A tyrosine on a short helix was the landmark of this site, with hydrophobic residues on one side and acidic residues on the other. The target was a thioredoxin family protein from an uncultured Aquimarina species, and the binder was an antibody Fv. All complexes were modeled, and all binding outcomes were predicted from them rather than measured.

Target sequence: MYTEKEHLVLYDFISEHCLPCKMMKPTMVALKKRMKGKIDIVKISADESPDYAKALNLKSFPSFVLVKENNIIWRHSGMLSLKDFIEALNEFVTLKTK

Starting design: VH: QVQLQQPGTDLVKPGASVKLSCKASGYKNMFVFLHWVKQRPGQGLEWIGNIFQFFGSENQNEKFKNKATLTVDKSSSTAYMHLSSLTSEDSAVYYCAIYDDDEDYWGQGTTLTVSS VL: DIVMTQSQKFMSTSVGDRVSVTCKASQNSHGYIAWYQQKPGQSPKALIYSAKKRESGVPDRFTGSGSGTDFTLTISDVQSEDLTEYFCEQRYFMPRTFGGGTKLEIK

Predicted starting complex, target first:
């Protein structure tokens, strides 16, 4: 019913053959730092865990899925700049502060 | 403490059906696959299938498509495997497992005995 | 289905030895191989994933190696608690399949 803590998890789906994924490494490092204590970032290799691509209909990488309280509340396929990433995610971080 | 809780034993008659349960205790992440594995006495392991806890969508070993049906009750964090038309070949230990990026979790297994 | 062959069902070894358990896949499984330990009356315990990566909390004496179709679990400095059964599993092809197991026994 109630969760005492609303937990936000951003799943970062990557592939070993994904140049855009490698190019996003500095962005993901900066994002993790800026979202510390707000959003947990979990990296998942679609090569090691292919069932996720099927279950989530992932067509390209990187792909991002934001989950809150067992609901997908945001998705994005492809690269994002740090600025655009922060803008997209901040909408959900501030939802608790009415 | 995270635990996958399974009943220890179940005894059923040939031709019946059974519903085996696997309850996650202290594990809140439903964005994972829960796997079911069969082990007959003195033999190796056989993958039955898995279910994405989040959507309840399953991937199943074709060998078991007419034998096993996987479901999940998200509100109780309990996965179920329904086995139908039981024969002595279904007598086995059945494990549930979740592979997390931090740690693997295995149930203790349910020993199913199919006997007249 | 991909057949995973562990050709030796039993292997004799002694505490302190190095032993290697082999596993052969019927097709190239692209390194998506796991290794499990199973003690009598217990559930399997994952040791190795992706052929070479050690699971958290698994002692350094367990190492995985191999590529293509041929994979090996090596246990250096065998301990008495290691004298139990080991299974490989391929995770690349559906369905996932396990080897038949190799039981390490005292020499």
């Amino acid at each position: 019913m109630y969760t005492e803590k609303e937990h936000l998890v951003l799943y970062d789906f990557i592939s070993e053959h994904c140049l855009p994924c490698k190019m996003m490494k500095p962005t993901m490092v900066a994002l993790k730092k800026r979202m510390k204590g707000k959003i947990d970032i979990v990296k998942i290799s679609a090569d090691e865990s292919p069932d996720y691509a099927k279950a989530l209909n992932l067509k390209s990488f990187p792909s991002f899925v934001l989950v809150k309280e067992n609901n997908i509340i945001w998705r994005h396929s492809g690269m994002l700049s740090l600025k655009d990433f922060i803008e997209a995610l901040n909408e959900f971080v501030t939802l608790k502060t009415k | 403490q995270v635990q996958l809780q399974q009943p220890g034993t179940d005894l059923v008659k040939p031709g019946a059906s059974v519903k085996l349960s696997c309850k996650a205790s202290g594990y809140k992440n439903m964005f994972v696959f829960l796997h079911w594995v069969k082990q007959r006495p003195g033999q190796g392991l056989e993958w039955i299938g898995n279910i994405f806890q989040f959507f309840g969508s399953e991937n199943q070993n074709e060998k078991f498509k007419n034998k096993a049906t996987l479901t999940v009750d998200k509100s109780s964090s309990t996965a179920y495997m329904h086995l139908s038309s039981l024969t002595s070949e279904d007598s086995a230990v059945y494990y549930c497992a979740i592979y997390d990026d931090d740690e693997d979790y295995w149930g203790q297994g349910t020993t199913l005995t199919v006997s007249s | 289905d991909i057949v995973m062959t562990q050709s030796q069902k039993f292997m004799s070894t002694s505490v302190g030895d190095r032993v290697s358990v082999t596993c052969k896949a019927s097709q190239n499984s692209h390194g998506y191989i796991a290794w499990y330990q199973q003690k009598p009356g217990q559930s399997p315990k994952a040791l190795i994933y992706s052929a070479k990566k050690r699971e958290s909390g698994v002692p350094d004496r367990f190492t995985g190696s191999g590529s293509g179709t041929d994979f090996t679990l090596t246990i250096s400095d065998v301990q008495s608690e290691d004298l139990t059964e080991y299974f490989c599993e391929q995770r690349y092809f559906m369905p996932r399949t396990f080897g038949g197991g190799t039981k390490l026994e005292i020499k």

Numbering runs sequentially along each chain. Binder residues are labeled VH or VL, and unlabeled residues belong to the target.

The landmark was Y52. At the start, VH F31, VH F33 and VH F52 gathered around it, while VH F54 lay against V67 and N70 to I72. VL met the acidic D47 and E48. Each step edited the incumbent, the best design so far, and was compared with it.

## Step 1: VH 32 and 99

Per the model, changing V to F at VH position 32 and Y to R at VH position 99 probably enhanced recognition of the target. Both residues at VH 32 only grazed Y52, and neither residue at VH 99 made a steady contact. The pose shifted, and VL K53 lost its salt bridge to E48. These contacts did not explain the gain, but the variant became the incumbent.

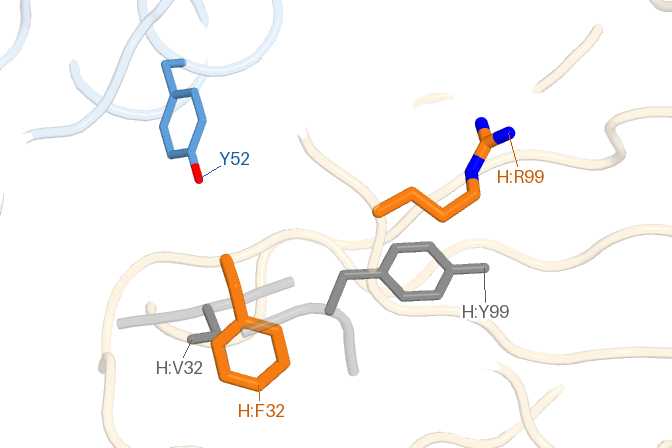
VH V to F at position 32 and Y to R at position 99 near target Y52, with old side chains gray, new ones orange and target residues blue. The close-ups each come from a single predicted structure, whose polar contacts are dashed; the text follows the consensus of the predictions, so the two can differ.

## Step 2: VH 31 and 50

Following edits of F to N at VH position 31 and N to D at VH position 50, predicted binding was much weaker. No reliable pose emerged. In CDR-H1, VH F31 had nestled among Y11, F13, L56, V65, V67 and I72, a greasy pocket ill suited to a small amide. VH N50 had hydrogen-bonded to D51, which an aspartate might repel. Either edit could have been responsible.

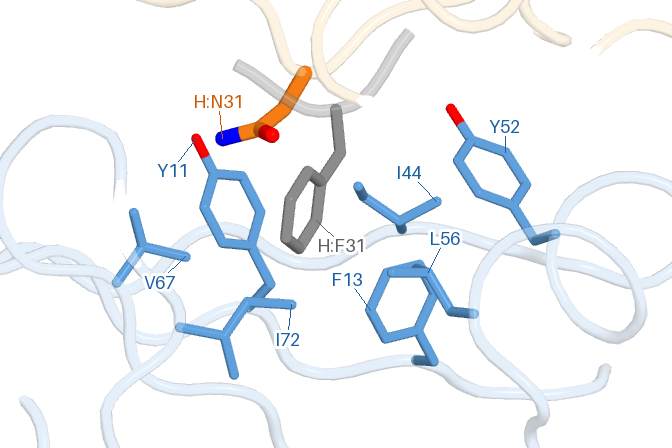
VH F to N at position 31, laid onto the incumbent's pose, with target Y11, F13, Y52 and L56.

## Step 3: VH 33 and 54, VL 32

Three edits, F to V at VH position 33, F to L at VH position 54 and Y to S at VL position 32, were expected to weaken binding sharply. The model could not place this binder with confidence. VH F33 had covered D51, Y52 and A55, VH F54 had covered N70 to I72, and VL Y32 had rested on D47 and E48. Removing these rings together presumably sacrificed too much packing.

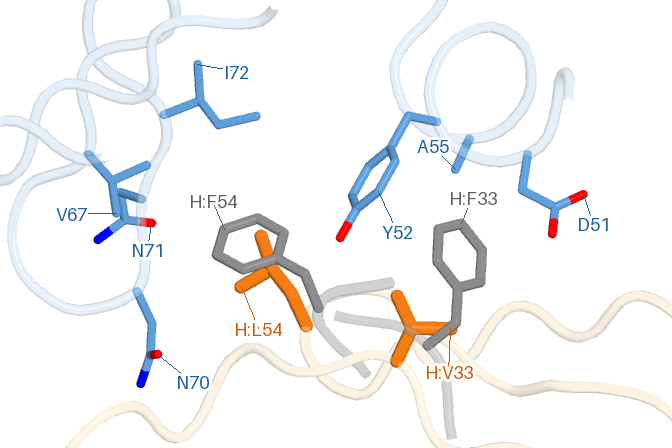
VH F to L at position 54 and F to V at position 33, laid onto the incumbent's pose, with target D51, Y52, N70 and I72.

## Step 4: VH 31, VL 96

The model indicated that F to V at VH position 31, with R to L at VL position 96, probably impaired recognition. The binder took a different pose, with VH V31 against L19, K22 and M23, outside the original pocket. VL R96, in CDR-L3, had formed a hydrogen bond to S49 and a salt bridge to D51, whereas leucine made no steady contact. Losing both a hydrophobic anchor and a charge pair may have released the old pose.

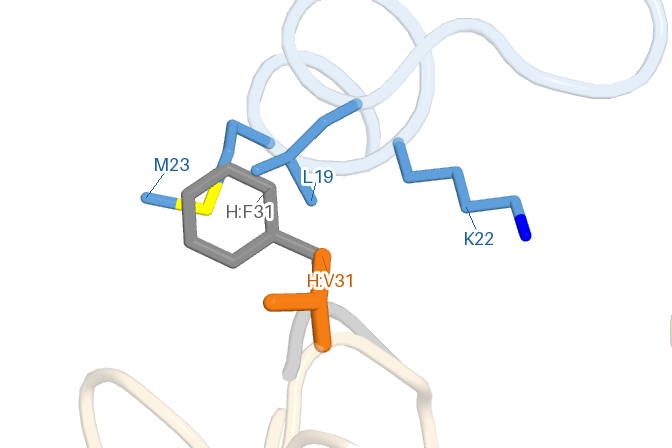
VH F to V at position 31, with the old binder laid onto the new pose, beside target L19, K22 and M23.

## Step 5: VH 52, VL 92

After F to L at VH position 52 and Y to F at VL position 92, the binder was predicted to bind far more weakly. It had no dependable pose. VH F52, in CDR-H2, had packed against Y52, A55 and L56, while VL Y92 had merely brushed E48 and P50. The lost VH ring was the likelier cause, since leucine keeps the hydrophobicity but not the flat face.

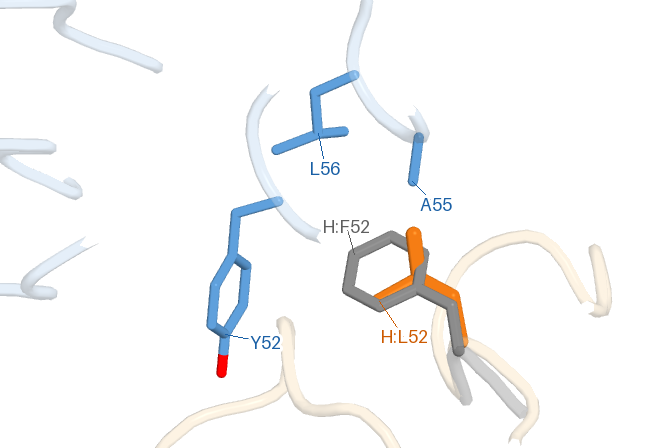
VH F to L at position 52, with target Y52, A55 and L56.

## Step 6: VH 52 and 101, VL 32

Changing F to V at VH position 52, D to S at VH position 101 and Y to E at VL position 32 was expected to weaken binding greatly. The placement became uncertain. Valine offered less surface to the Y52 helix, and glutamate brought negative charge where VL Y32 had met D47 and E48. VH D101 had hydrogen-bonded to S45 but sat near the like-charged E48, so any relief from removing its charge was apparently outweighed.

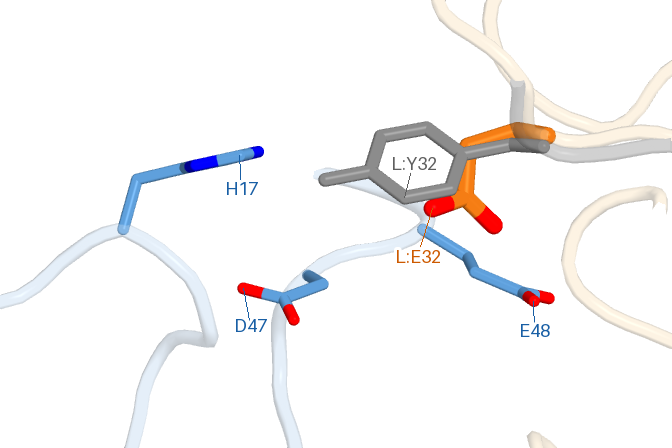
VL Y to E at position 32, laid onto the incumbent's pose, with target H17, D47 and E48.

## Step 7: VH 50, 52 and 59

Per the model, N to Y at VH position 50, F to W at VH position 52 and N to R at VH position 59 probably impaired recognition severely. No convincing complex formed. The asparagines had hydrogen-bonded to D51 and K54, respectively. Larger side chains may have crowded the helix, and arginine may have been repelled by K54.

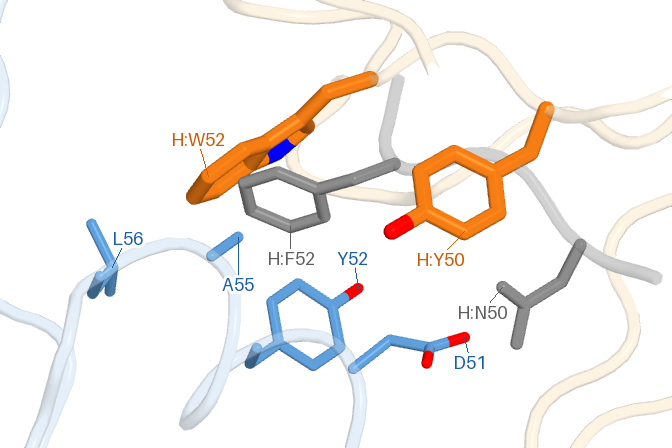
VH F to W at position 52 and N to Y at position 50, with target D51, Y52, A55 and L56.

## Step 8: VH 29 and 100, VL 31

Following N to D at VH position 29, D to K at VH position 100 and G to S at VL position 31, modeled binding was stronger. VH 29 went from packing against Y11 to hydrogen-bonding with it. VH 100, previously without a steady partner, also hydrogen-bonded to Y11, whose hydroxyl can both donate and accept. VL 31 made no steady contact before or after. Elsewhere, VH K28 settled against H7, and VH M30 gained a backbone hydrogen bond to N70. The new polar contacts plausibly helped, though no edit was isolated. This variant became the incumbent.

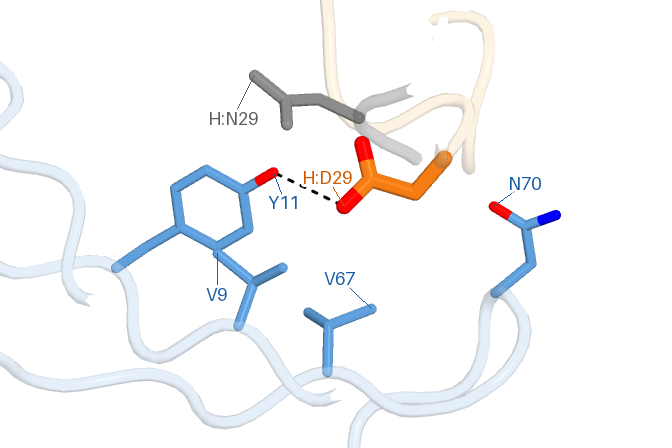
VH N to D at position 29, with the old binder laid onto the new pose, beside target V9, Y11, V67 and N70.

## Step 9: VH 57, VL 91

Edits of S to D at VH position 57 and R to I at VL position 91 were expected to weaken binding. VH 57 only skimmed A55 in either form. VL R91 had lain loosely by D47, E48 and P50. Isoleucine packed against E48, and VL K53 regained its salt bridge there. Those gains did not explain the decline, but making the binder more negative may have suited this acidic surface poorly.

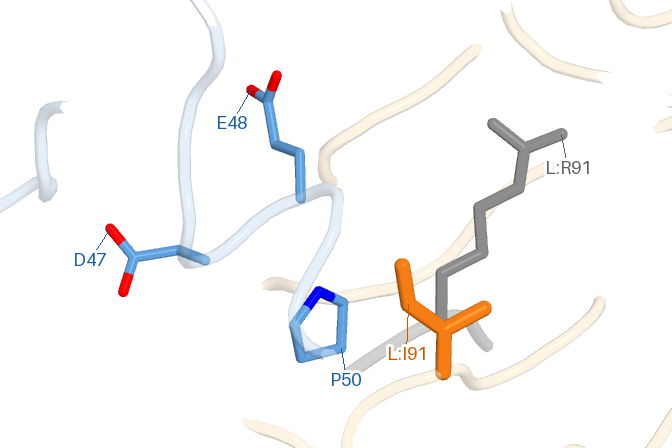
VL R to I at position 91, with target D47, E48 and P50.

## Step 10: VL 50 and 94

According to the model, S to I at VL position 50 and M to S at VL position 94 probably enhanced recognition. In CDR-L2, a hydrogen bond to E48 gave way to isoleucine packing against D47, while VL 94 lost a faint contact with D51. An exposed hydrogen bond competes with water, so added packing may have been worth more. Both edits were carried into the new incumbent.

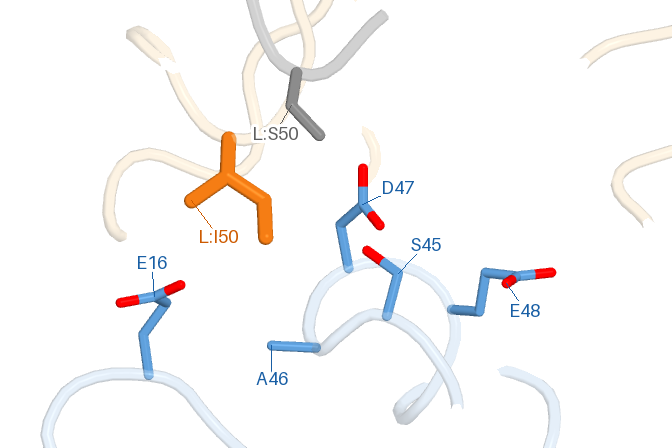
VL S to I at position 50, with target D47 and E48.

## Step 11: VH 52, VL 50

With F to I at VH position 52 and I to V at VL position 50, predicted binding became much weaker. The model found no trustworthy pose. Branched isoleucine probably could not reproduce the ring's fit against Y52, A55 and L56, and the shorter valine may also have offered less to D47.

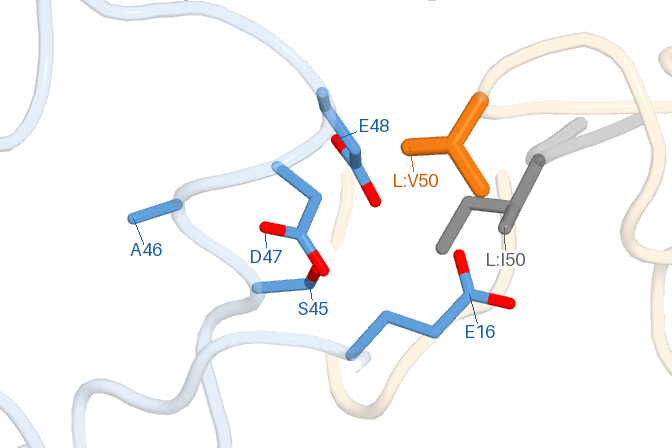
VL I to V at position 50, with target E16, A46, D47 and E48.

## Step 12: VH 30 and 102

Changing M to L at VH position 30 and D to V at VH position 102 was expected to weaken binding. VH L30 kept the backbone hydrogen bond to N70 and added packing there. VH D102, in CDR-H3, had lightly touched K43 and S45, whereas valine had no steady partner. A lost attraction to K43 was a possible cause, although so light a contact was thin evidence.

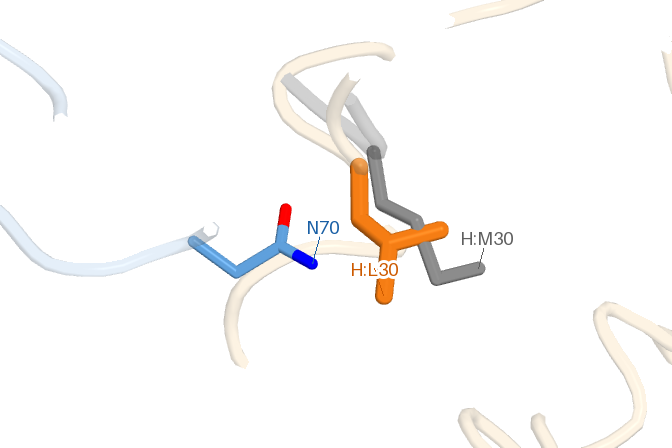
VH M to L at position 30, with target N70.

## Step 13: VH 52, VL 50

Per the model, F to Y at VH position 52, paired with I to V at VL position 50, probably impaired recognition badly. The pose was unresolved. Tyrosine kept the ring but added a hydroxyl, which may have fitted poorly against Y52, A55 and L56. The trimmed VL side chain beside D47 could also have contributed.

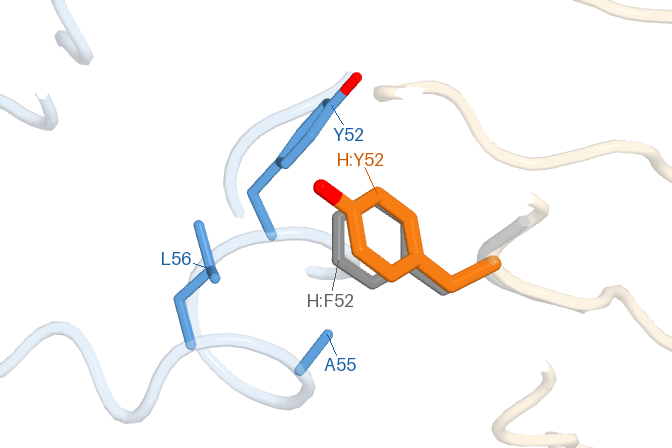
VH F to Y at position 52, laid onto the incumbent's pose, with target Y52, A55 and L56.

## Step 14: VH 28, 30 and 54

Following K to T at VH position 28, M to L at VH position 30 and F to I at VH position 54, the binder was predicted to bind about as strongly as before. VH T28 still met H7, and VH L30 kept the backbone bond to N70 while adding packing. VH I54 retained N70 but lost V67, N71 and I72. VL Y49 gained contact with E48, while the hydrogen bonds from VH N50 to D51 and VH N59 to K54 disappeared. Gains may have offset losses, and the incumbent stayed.

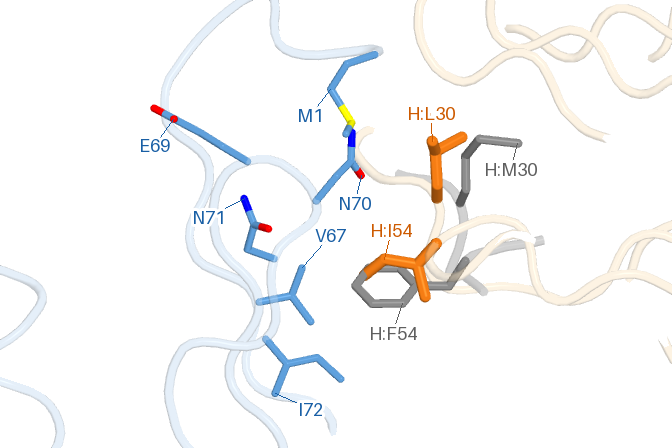
VH F to I at position 54 and M to L at position 30, with target V67, N70, N71 and I72.

## Step 15: VH 31 and 52

Edits of F to L at VH position 31 and F to Y at VH position 52 were expected to weaken binding drastically. No credible pose remained. Both phenylalanines had touched Y52 and L56, and VH F31 had also reached Y11, F13, V65 and V67. Even these conservative replacements may have spoiled a close fit.

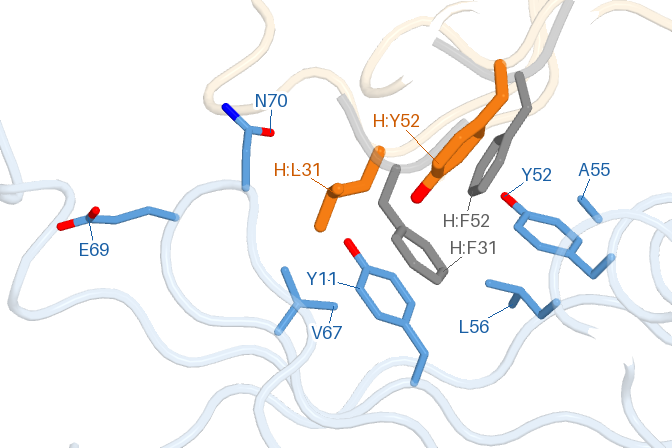
VH F to L at position 31 and F to Y at position 52, laid onto the incumbent's pose, with target Y11, Y52, A55 and L56.

## Step 16: VH 52, VL 50

In the model, F to D at VH position 52 and I to F at VL position 50 probably impaired recognition profoundly. The binder could not be placed reliably. Aspartate put a charge where a ring had covered Y52, A55 and L56, likely a costly exchange. Whether a phenylalanine could fit beside D47 remained unknown.

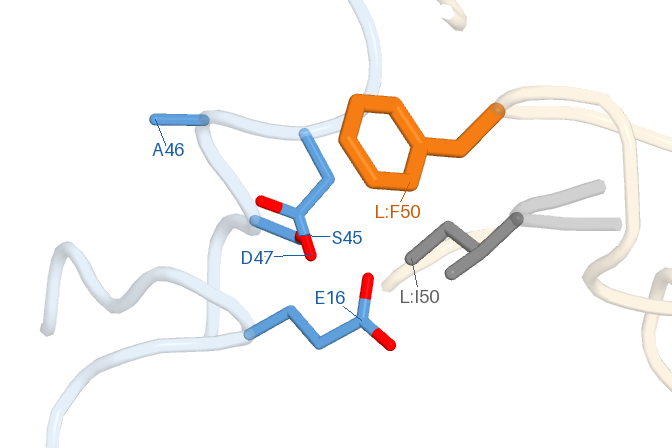
VL I to F at position 50, with target E16, S45, A46 and D47.

## Step 17: VH 29 and 52, VL 32

After D to W at VH position 29, F to Y at VH position 52 and Y to A at VL position 32, computed binding was far weaker. VH 29 lost its hydrogen bond to Y11. VH Y52 formed one instead and kept Y52 and A55, but left L56. VL Y32 had hydrogen-bonded to the E16 backbone and packed against E16, A46, D47 and P50, whereas alanine only grazed D47 and E48. The pose shifted, drawing VH F31 toward V9 and costing its F13 contact and backbone bond to Y52. The new contacts apparently could not compensate.

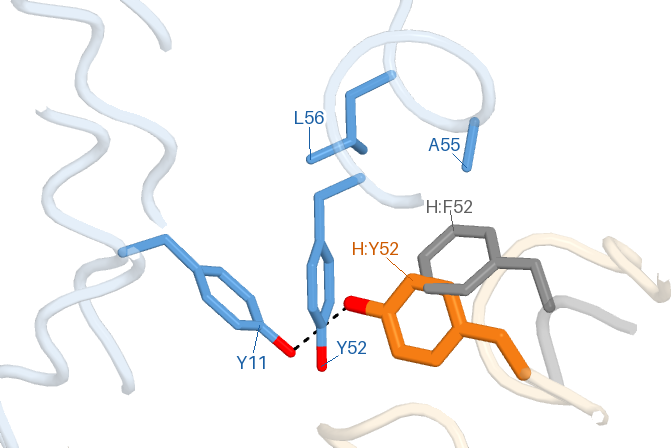
VH F to Y at position 52, with target Y11, Y52, A55 and L56.

## Step 18: VH 29 and 54

Changing D to L at VH position 29 and F to A at VH position 54 was expected to weaken binding greatly. Leucine lost the hydrogen bond to Y11. Alanine made a backbone hydrogen bond with N70 but gave up the ring's packing. In the shifted pose, VH F31 gained V9 and a backbone bond to Y11 but no longer packed against Y11 or F13. The edited residues may have helped seat this anchor.

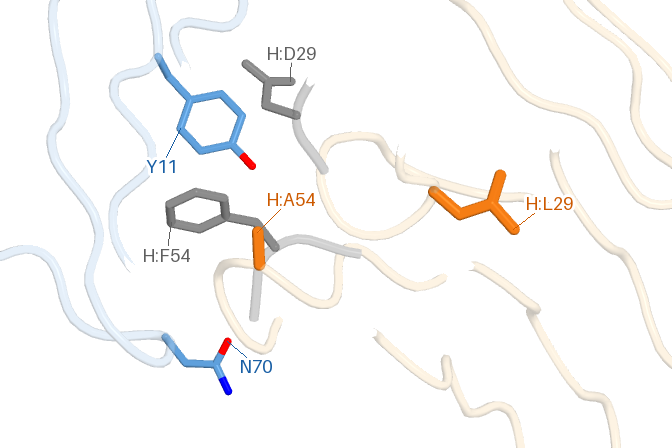
VH F to A at position 54 and D to L at position 29, with the old binder laid onto the new pose, beside target Y11 and N70.

## What the target wanted

The best design came from step 10 and carried the edits of steps 1, 8 and 10. It was predicted to bind far better than the start, with a confidently modeled interface.

Final design: VH: QVQLQQPGTDLVKPGASVKLSCKASGYKDMFFFLHWVKQRPGQGLEWIGNIFQFFGSENQNEKFKNKATLTVDKSSSTAYMHLSSLTSEDSAVYYCAIRKDDEDYWGQGTTLTVSS VL: DIVMTQSQKFMSTSVGDRVSVTCKASQNSHSYIAWYQQKPGQSPKALIYIAKKRESGVPDRFTGSGSGTDFTLTISDVQSEDLTEYFCEQRYFSPRTFGGGTKLEIK

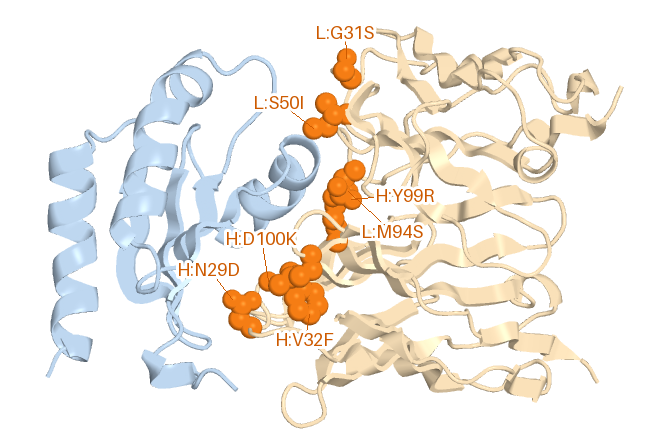
The final complex, with the target pale blue, the binder pale orange and side chains that differ from the start as orange spheres.

The predictions favored phenylalanine at VH 31, in the pocket by Y11 and F13, and at VH 52, against Y52, A55 and L56. Every variant replacing either fared worse, although each carried other edits too. With less evidence, they favored rings at VH 33 and VL 32. VH 54 tolerated isoleucine in one combination.

Around this core, the favored design offered hydrogen bonds to Y11 from VH D29 and VH K100. It met the acidic patch with VL I50 packed against D47 and with salt bridges from VL R91 to D47 and VL R96 to D51. The predictions argued against shrinking or polarizing the central rings, crowding the Y52 helix, and removing positive or adding negative charge opposite D47, E48 and D51.